# Mutating a minibinder against a sigma factor domain protein

The starting design was an 86-residue helical minibinder, and its target was an RNA polymerase sigma factor 70 region 4 type 2 domain-containing protein from Verrucomicrobiae. All structures and binding effects described here came from computer predictions, not laboratory measurements.

Target sequence: MSRREDPTEPNRSLQWQRWIDEHAEVFFLYARQQTRCEADAQDVLQESLVETWSKASDEVPPRAVVFATIRRRAIDLGRSIDRRTRRESEVANTDDWFINDVGATDTDAFIQTQIARLPDDLREVLILRVWGEMTFPAIAQLLAIPVATATSRYRYAVERLKPNLTELQP

Starting binder: EPTKEELKEKWREAFKLFLKHSKFYKILNPNFIIDKILNGGDDDGDDEAEEVEENLSEEEKEKRKKNAKISAKEMFEYLEELKKLQ

The binder's first helix lay against target F28, Q42, L45 and Q46, and its fifth ran alongside, over target W16, I20, V50 and W53. Its second helix met target E25 and W131, while its third reached a largely nonpolar surface including target I111, V130 and L165.

Each mutant was made from, and compared with, the best design so far, called the reference. Mutated positions always belong to the binder.

## F to L at position 18

Once L replaced F at position 18, the predicted interaction weakened. In the first helix, the ring had rested on target D21, A24 and E25, which leucine only grazed. This shallow, partly charged surface probably suited a broad side chain. The reference stayed.

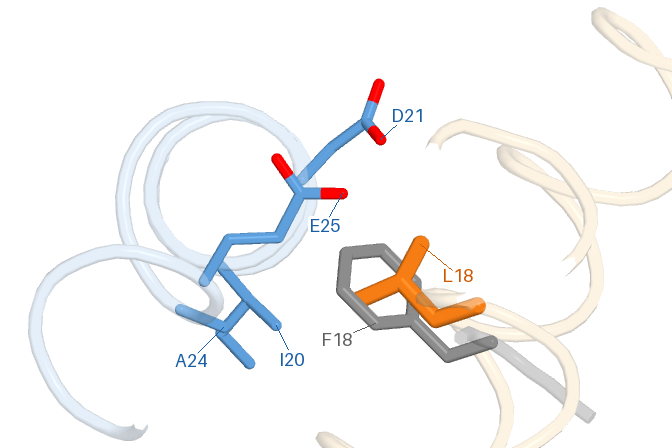
F to L at position 18 beside target I20, D21, A24 and E25, with the old side chain gray, the new one orange and target residues blue. The close-ups each come from a single predicted structure, whose polar contacts are dashed; a bond that most other predictions lack is treated as absent in the text.

## Y to R at position 25

The mutant with Y changed to R at position 25 was predicted to bind about as well as the reference. In the second helix, tyrosine had only brushed target N100, whereas arginine formed salt bridges with target D21 and E25. Such pairs may repay little more than the cost of shedding water. The mutation was not kept.

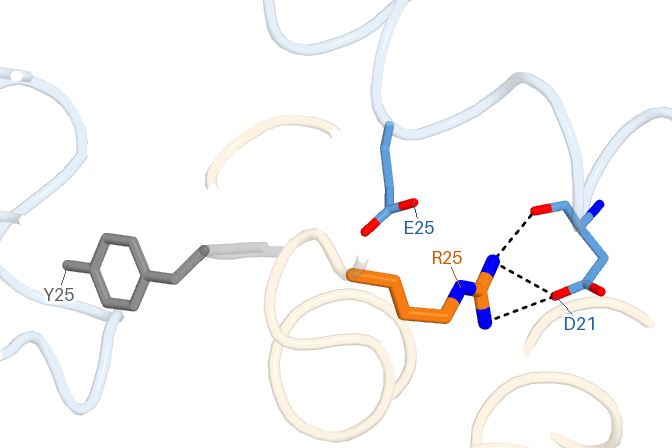
Y to R at position 25 with target D21 and E25, the old binder overlaid on the new pose.

## W to V at position 11

Changing W to V at position 11 appeared to impair predicted binding severely. The large indole had pressed against target L45 and Q46 from the first helix. The mutant had no reliable pose, suggesting that valine was too short to replace an anchor. Tryptophan stayed.

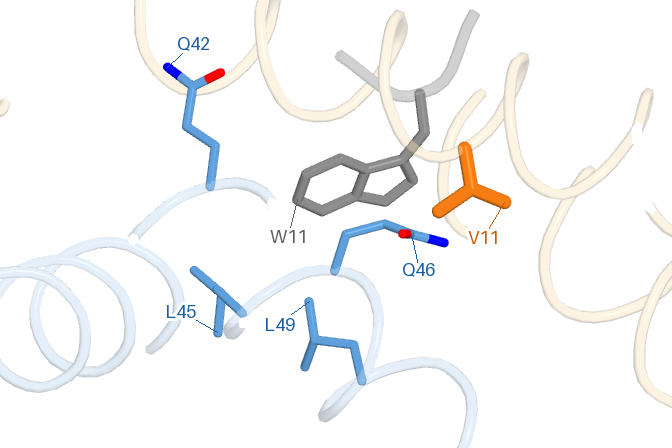
W to V at position 11 near target Q42, L45, Q46 and L49.

## F to L at position 32, L to F at 79, L to M at 82 and K to M at 84

This mutant performed worse than the reference in the predictions. Binder L32 lost the ring's contacts with target V130 and W131, and M82 only skimmed target Q46 and V50, where leucine had nestled. Binder F79 added target W16 to its neighbors L49 and V50, while position 84 made no lasting contact either way. Lost packing may have outweighed the gain, but no mutation could be blamed individually. None was kept.

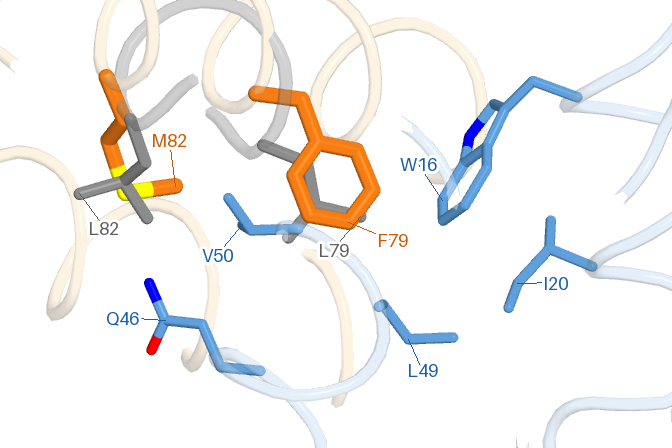
L to F at position 79 and L to M at 82, with target W16, I20, Q46, L49 and V50.

## F to L at position 15

With F changed to L at position 15, predicted affinity rose. Leucine touched the same target residues, F28, Q42 and L45, and neighboring binder L19 gained contact with target E25. A more compact side chain may have let the first helix settle better, although the contacts changed little. This mutant became the reference.

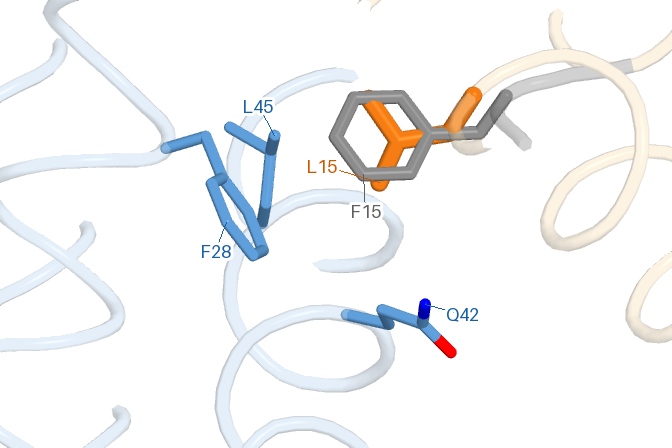
F to L at position 15 against target F28, Q42 and L45.

## N to S at position 29, D to A at 43, L to M at 79 and K to D at 83

Once these mutations were introduced, the modelled interaction strengthened. In the fifth helix, M79 kept leucine's contacts with target L49, V50 and W53 and also reached W16 and I20, as a flexible chain can in a nonpolar hollow. Binder D83 stayed against target W53 and S54 and added a hydrogen bond to S54. Binder loop positions 29 and 43 had little or no target contact before or after. The fifth helix was the likelier source of the gain, though no mutation was isolated. All four entered the new reference.

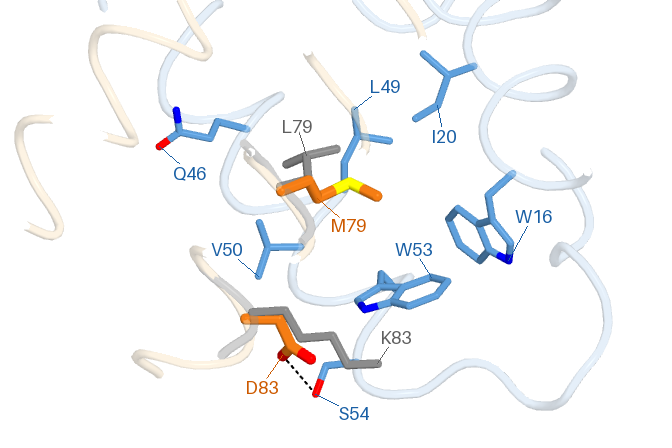
L to M at position 79 and K to D at 83, with target W16, I20, L49, V50, W53 and S54.

## I to Y at position 33

The mutant with I changed to Y at position 33 was expected to bind far less tightly than the reference. Isoleucine, in the third helix, had sat among target I111, W131 and L165. Tyrosine lay against target V130 and W131 instead, and the pose shifted, separating binder L15 from target F28. The ring probably did not fit the pocket. Isoleucine stayed.

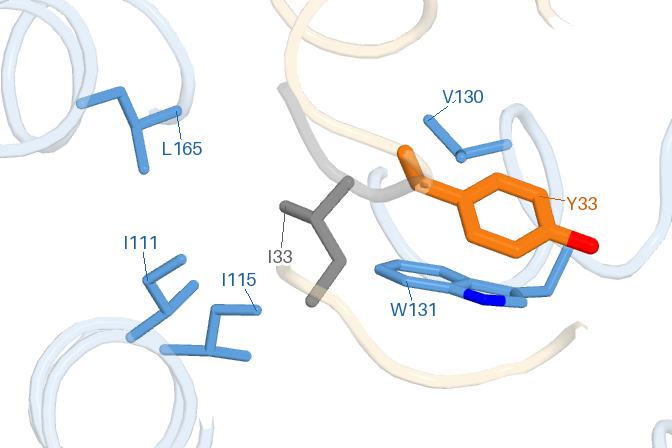
I to Y at position 33 among target I111, I115, V130, W131 and L165.

## K to R at position 36, M to Q at 75, F to Y at 76 and L to G at 82

These mutations appeared to damage predicted binding badly, leaving no dependable pose. Binder F76 had been surrounded by target S13, W16, Q17, I20 and W53, while binder K36, M75 and L82 had touched target V130, I20 and Q46, respectively. Added polarity at 75 and 76 could have spoiled the packing, and glycine could have loosened the fifth helix. The set was dropped.

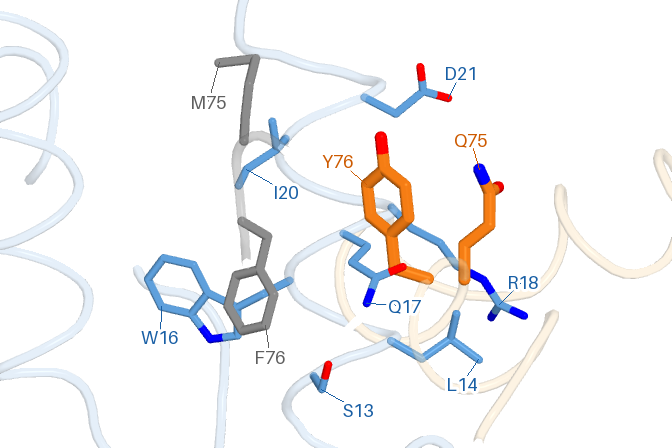
F to Y at position 76 and M to Q at 75, overlaid on the earlier pose near target S13, W16, Q17 and I20.

## F to L at position 24

Changing F to L at position 24 gave a mutant that performed on par with the reference in the model. Leucine stayed against target E25 and exchanged target F28 for L29 and V102. Hydrogen bonds from binder positions 22 to 24 to target E25 disappeared, while binder L28 gained target L29 and W131. The changes seemed to balance, and phenylalanine stayed.

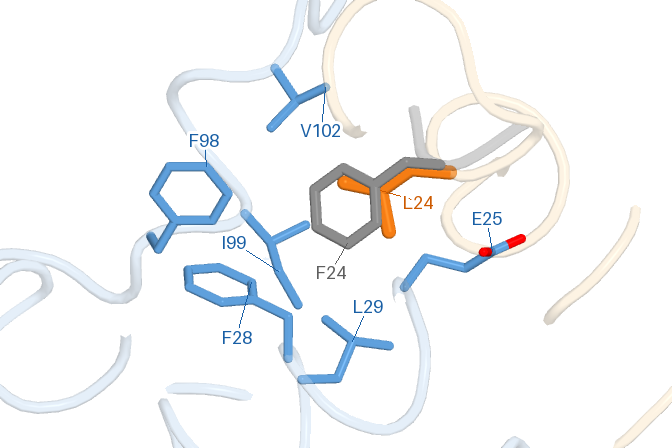
F to L at position 24 with target E25, F28, L29 and V102.

## L to R at position 38, A to R at 72, L to M at 82 and D to Q at 83

When these mutations went in, predicted affinity fell sharply. Binder R38 traded leucine's packing against target K162 and L165 for a hydrogen bond to Q169. Binder R72 formed a salt bridge with target D21 but lost alanine's contact with I20. Binder Q83 hydrogen-bonded to target W53 instead of S54, and M82 still touched target Q46. The new polar bonds perhaps could not compensate for lost nonpolar packing. The reference stayed.

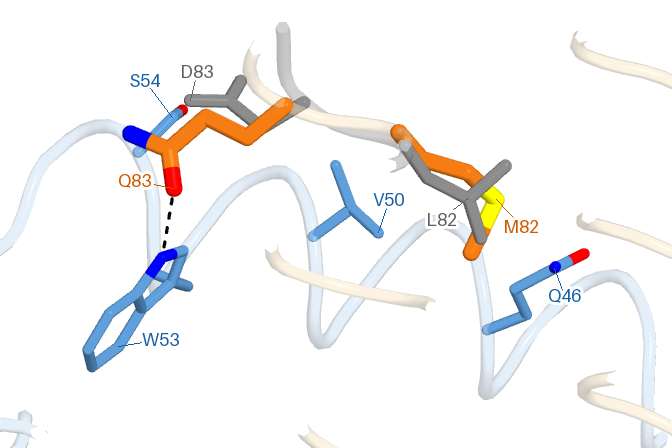
D to Q at position 83 and L to M at 82, with target Q46, V50, W53 and S54.

## F to D at position 18, S to A at 22, L to K at 28 and L to Q at 38

Once this set was introduced, the predicted interaction weakened greatly, and no trustworthy pose emerged. Aspartate at 18 would have faced acidic target D21 and E25, and alanine at 22 lacked serine's hydroxyl for bonding to E25. Polar residues also replaced the leucines that had met target F98, K162 and L165. Any of these could have contributed, and none was retained.

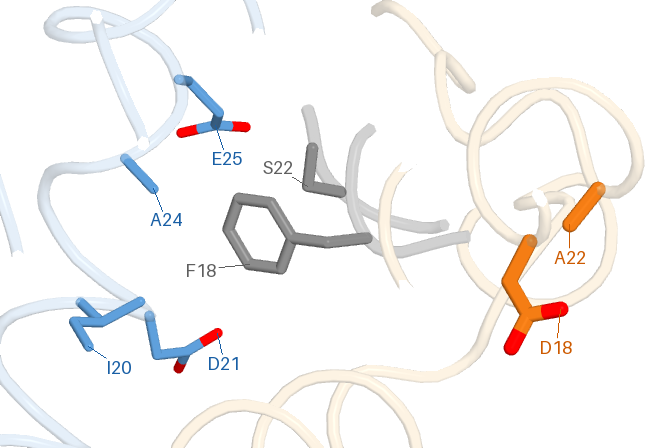
F to D at position 18 and S to A at 22, overlaid on the earlier pose beside target I20, D21, A24 and E25.

## L to E at position 19, F to Y at 24, P to L at 30 and F to H at 76

This mutant was predicted to bind much more weakly than the reference and could not be placed with confidence. Binder L19 and F24 had both touched target F28, and binder P30 had rested on target T107, D108 and I111. Histidine at 76, like tyrosine earlier, brought polarity beside target W16 and W53, though neither was tried alone. The set was discarded.

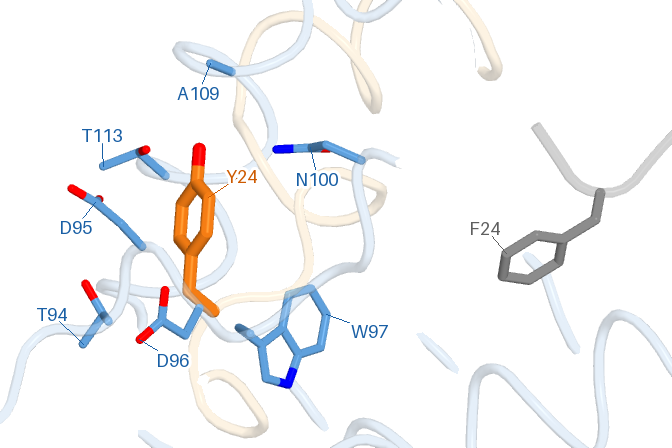
F to Y at position 24, overlaid on the earlier pose with target T94, D95, D96, W97 and N100.

## L to K at position 15

Changing L to K at position 15 appeared to impair binding in the model. Lysine still touched target F28 and gained a salt bridge with E38 and a hydrogen bond to Q42, but it lost L45. That nonpolar contact was probably worth more than the polar bonds. Leucine stayed.

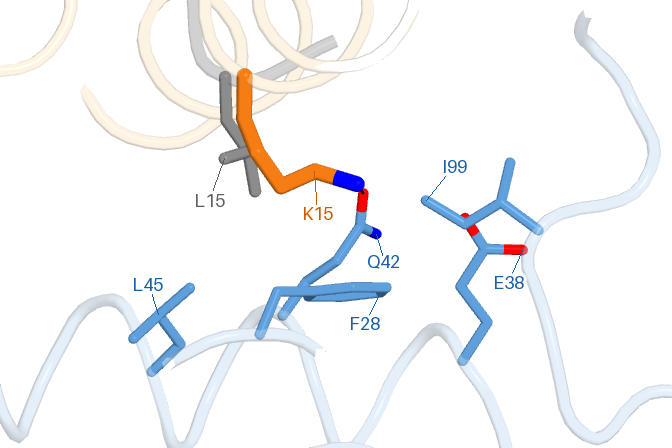
L to K at position 15 with target F28, E38, Q42 and L45.

## R to H at position 12, S to Y at 22, K to Y at 23 and I to Q at 27

Against the target, this mutant performed far worse than the reference in the predictions, with no credible pose. Binder R12 had formed a salt bridge with target D43, which histidine was unlikely to preserve. Binder S22 and the K23 backbone had hydrogen-bonded to target E25, and binder I27 had lain against target W131. Bulky rings and a polar glutamine may have disrupted this arrangement. Nothing was carried forward.

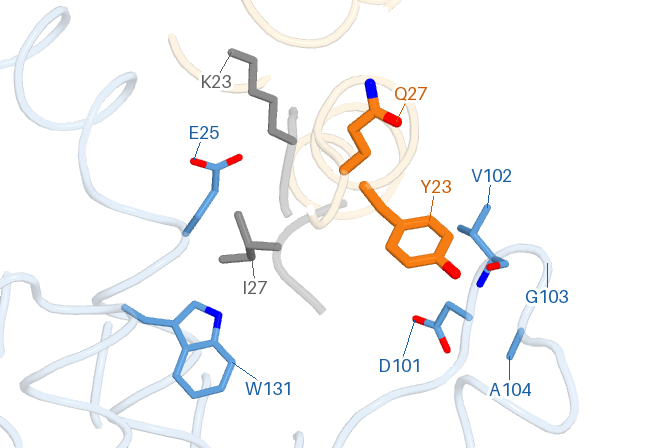
K to Y at position 23 and I to Q at 27, overlaid on the earlier pose near target E25, V102 and W131.

## L to H at position 15

With L changed to H at position 15, predicted affinity held. Histidine preserved the packing against target F28, Q42 and L45 and added a hydrogen bond to Q42. Like leucine, it was smaller than phenylalanine and, unlike lysine, still touched L45, which may explain the tolerance. The reference stayed.

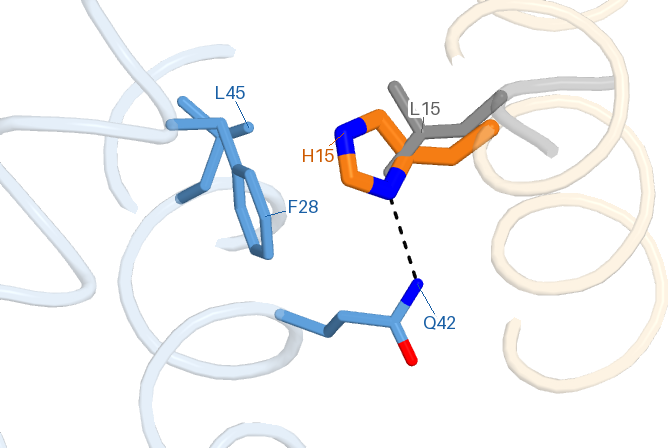
L to H at position 15 against target F28, Q42 and L45.

## L to Y at position 28

Once Y replaced L at position 28, the computed interaction became much weaker. Tyrosine kept leucine's contact with target F98 and added L29 and W131. However, binder F24 lost target F28, and the binder K23 backbone lost its hydrogen bond to target E25. The ring may have displaced the second helix, though the contacts did not fully explain so large a drop. Leucine stayed.

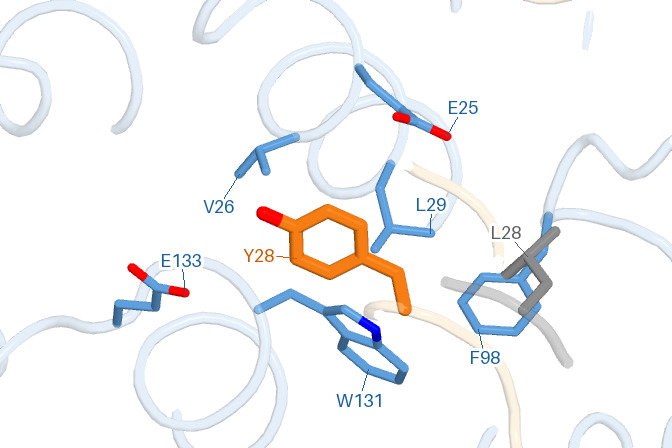
L to Y at position 28 with target E25, L29, F98 and W131, the old binder overlaid on the new pose.

## The best design

The best design carried F to L at position 15, N to S at 29, D to A at 43, L to M at 79 and K to D at 83. It had a confidently modelled interface and was predicted to bind far better than the starting design.

Final binder: EPTKEELKEKWREALKLFLKHSKFYKILSPNFIIDKILNGGDADGDDEAEEVEENLSEEEKEKRKKNAKISAKEMFEYMEELDKLQ

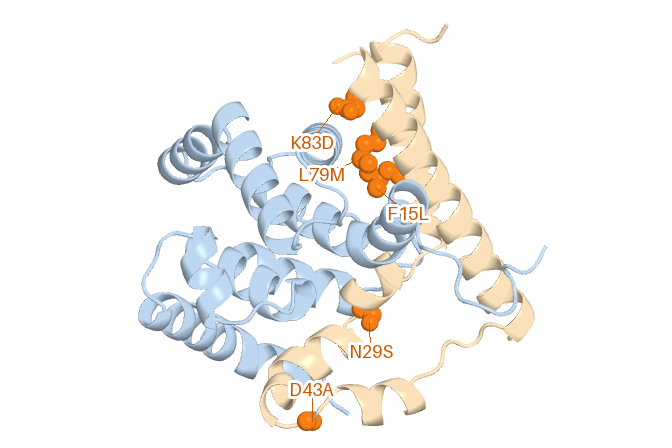
The final complex, with the target pale blue, the binder pale orange and side chains that differ from the start as orange spheres.

## What this target wants from a binder

The predictions favored nonpolar side chains sized to their sites. Single mutations supported large rings at binder position 11, against target L45 and Q46, and at 18, over target D21, A24 and E25. They favored a compact residue touching target L45 at 15, isoleucine beside target I111, W131 and L165 at 33, and leucine near target F98 at 28. Position 24 accepted phenylalanine or leucine.

Grouped mutations pointed less firmly to F76 and M79 against target W16, I20 and W53, D83 bonding to target S54, and L38 against target L165.

The predictions argued against shrinking the rings at 11 and 18, putting tyrosine at 28 or 33, and trading nonpolar packing for polar bonds. Extra salt bridges brought no predicted gain in any mutant that formed them.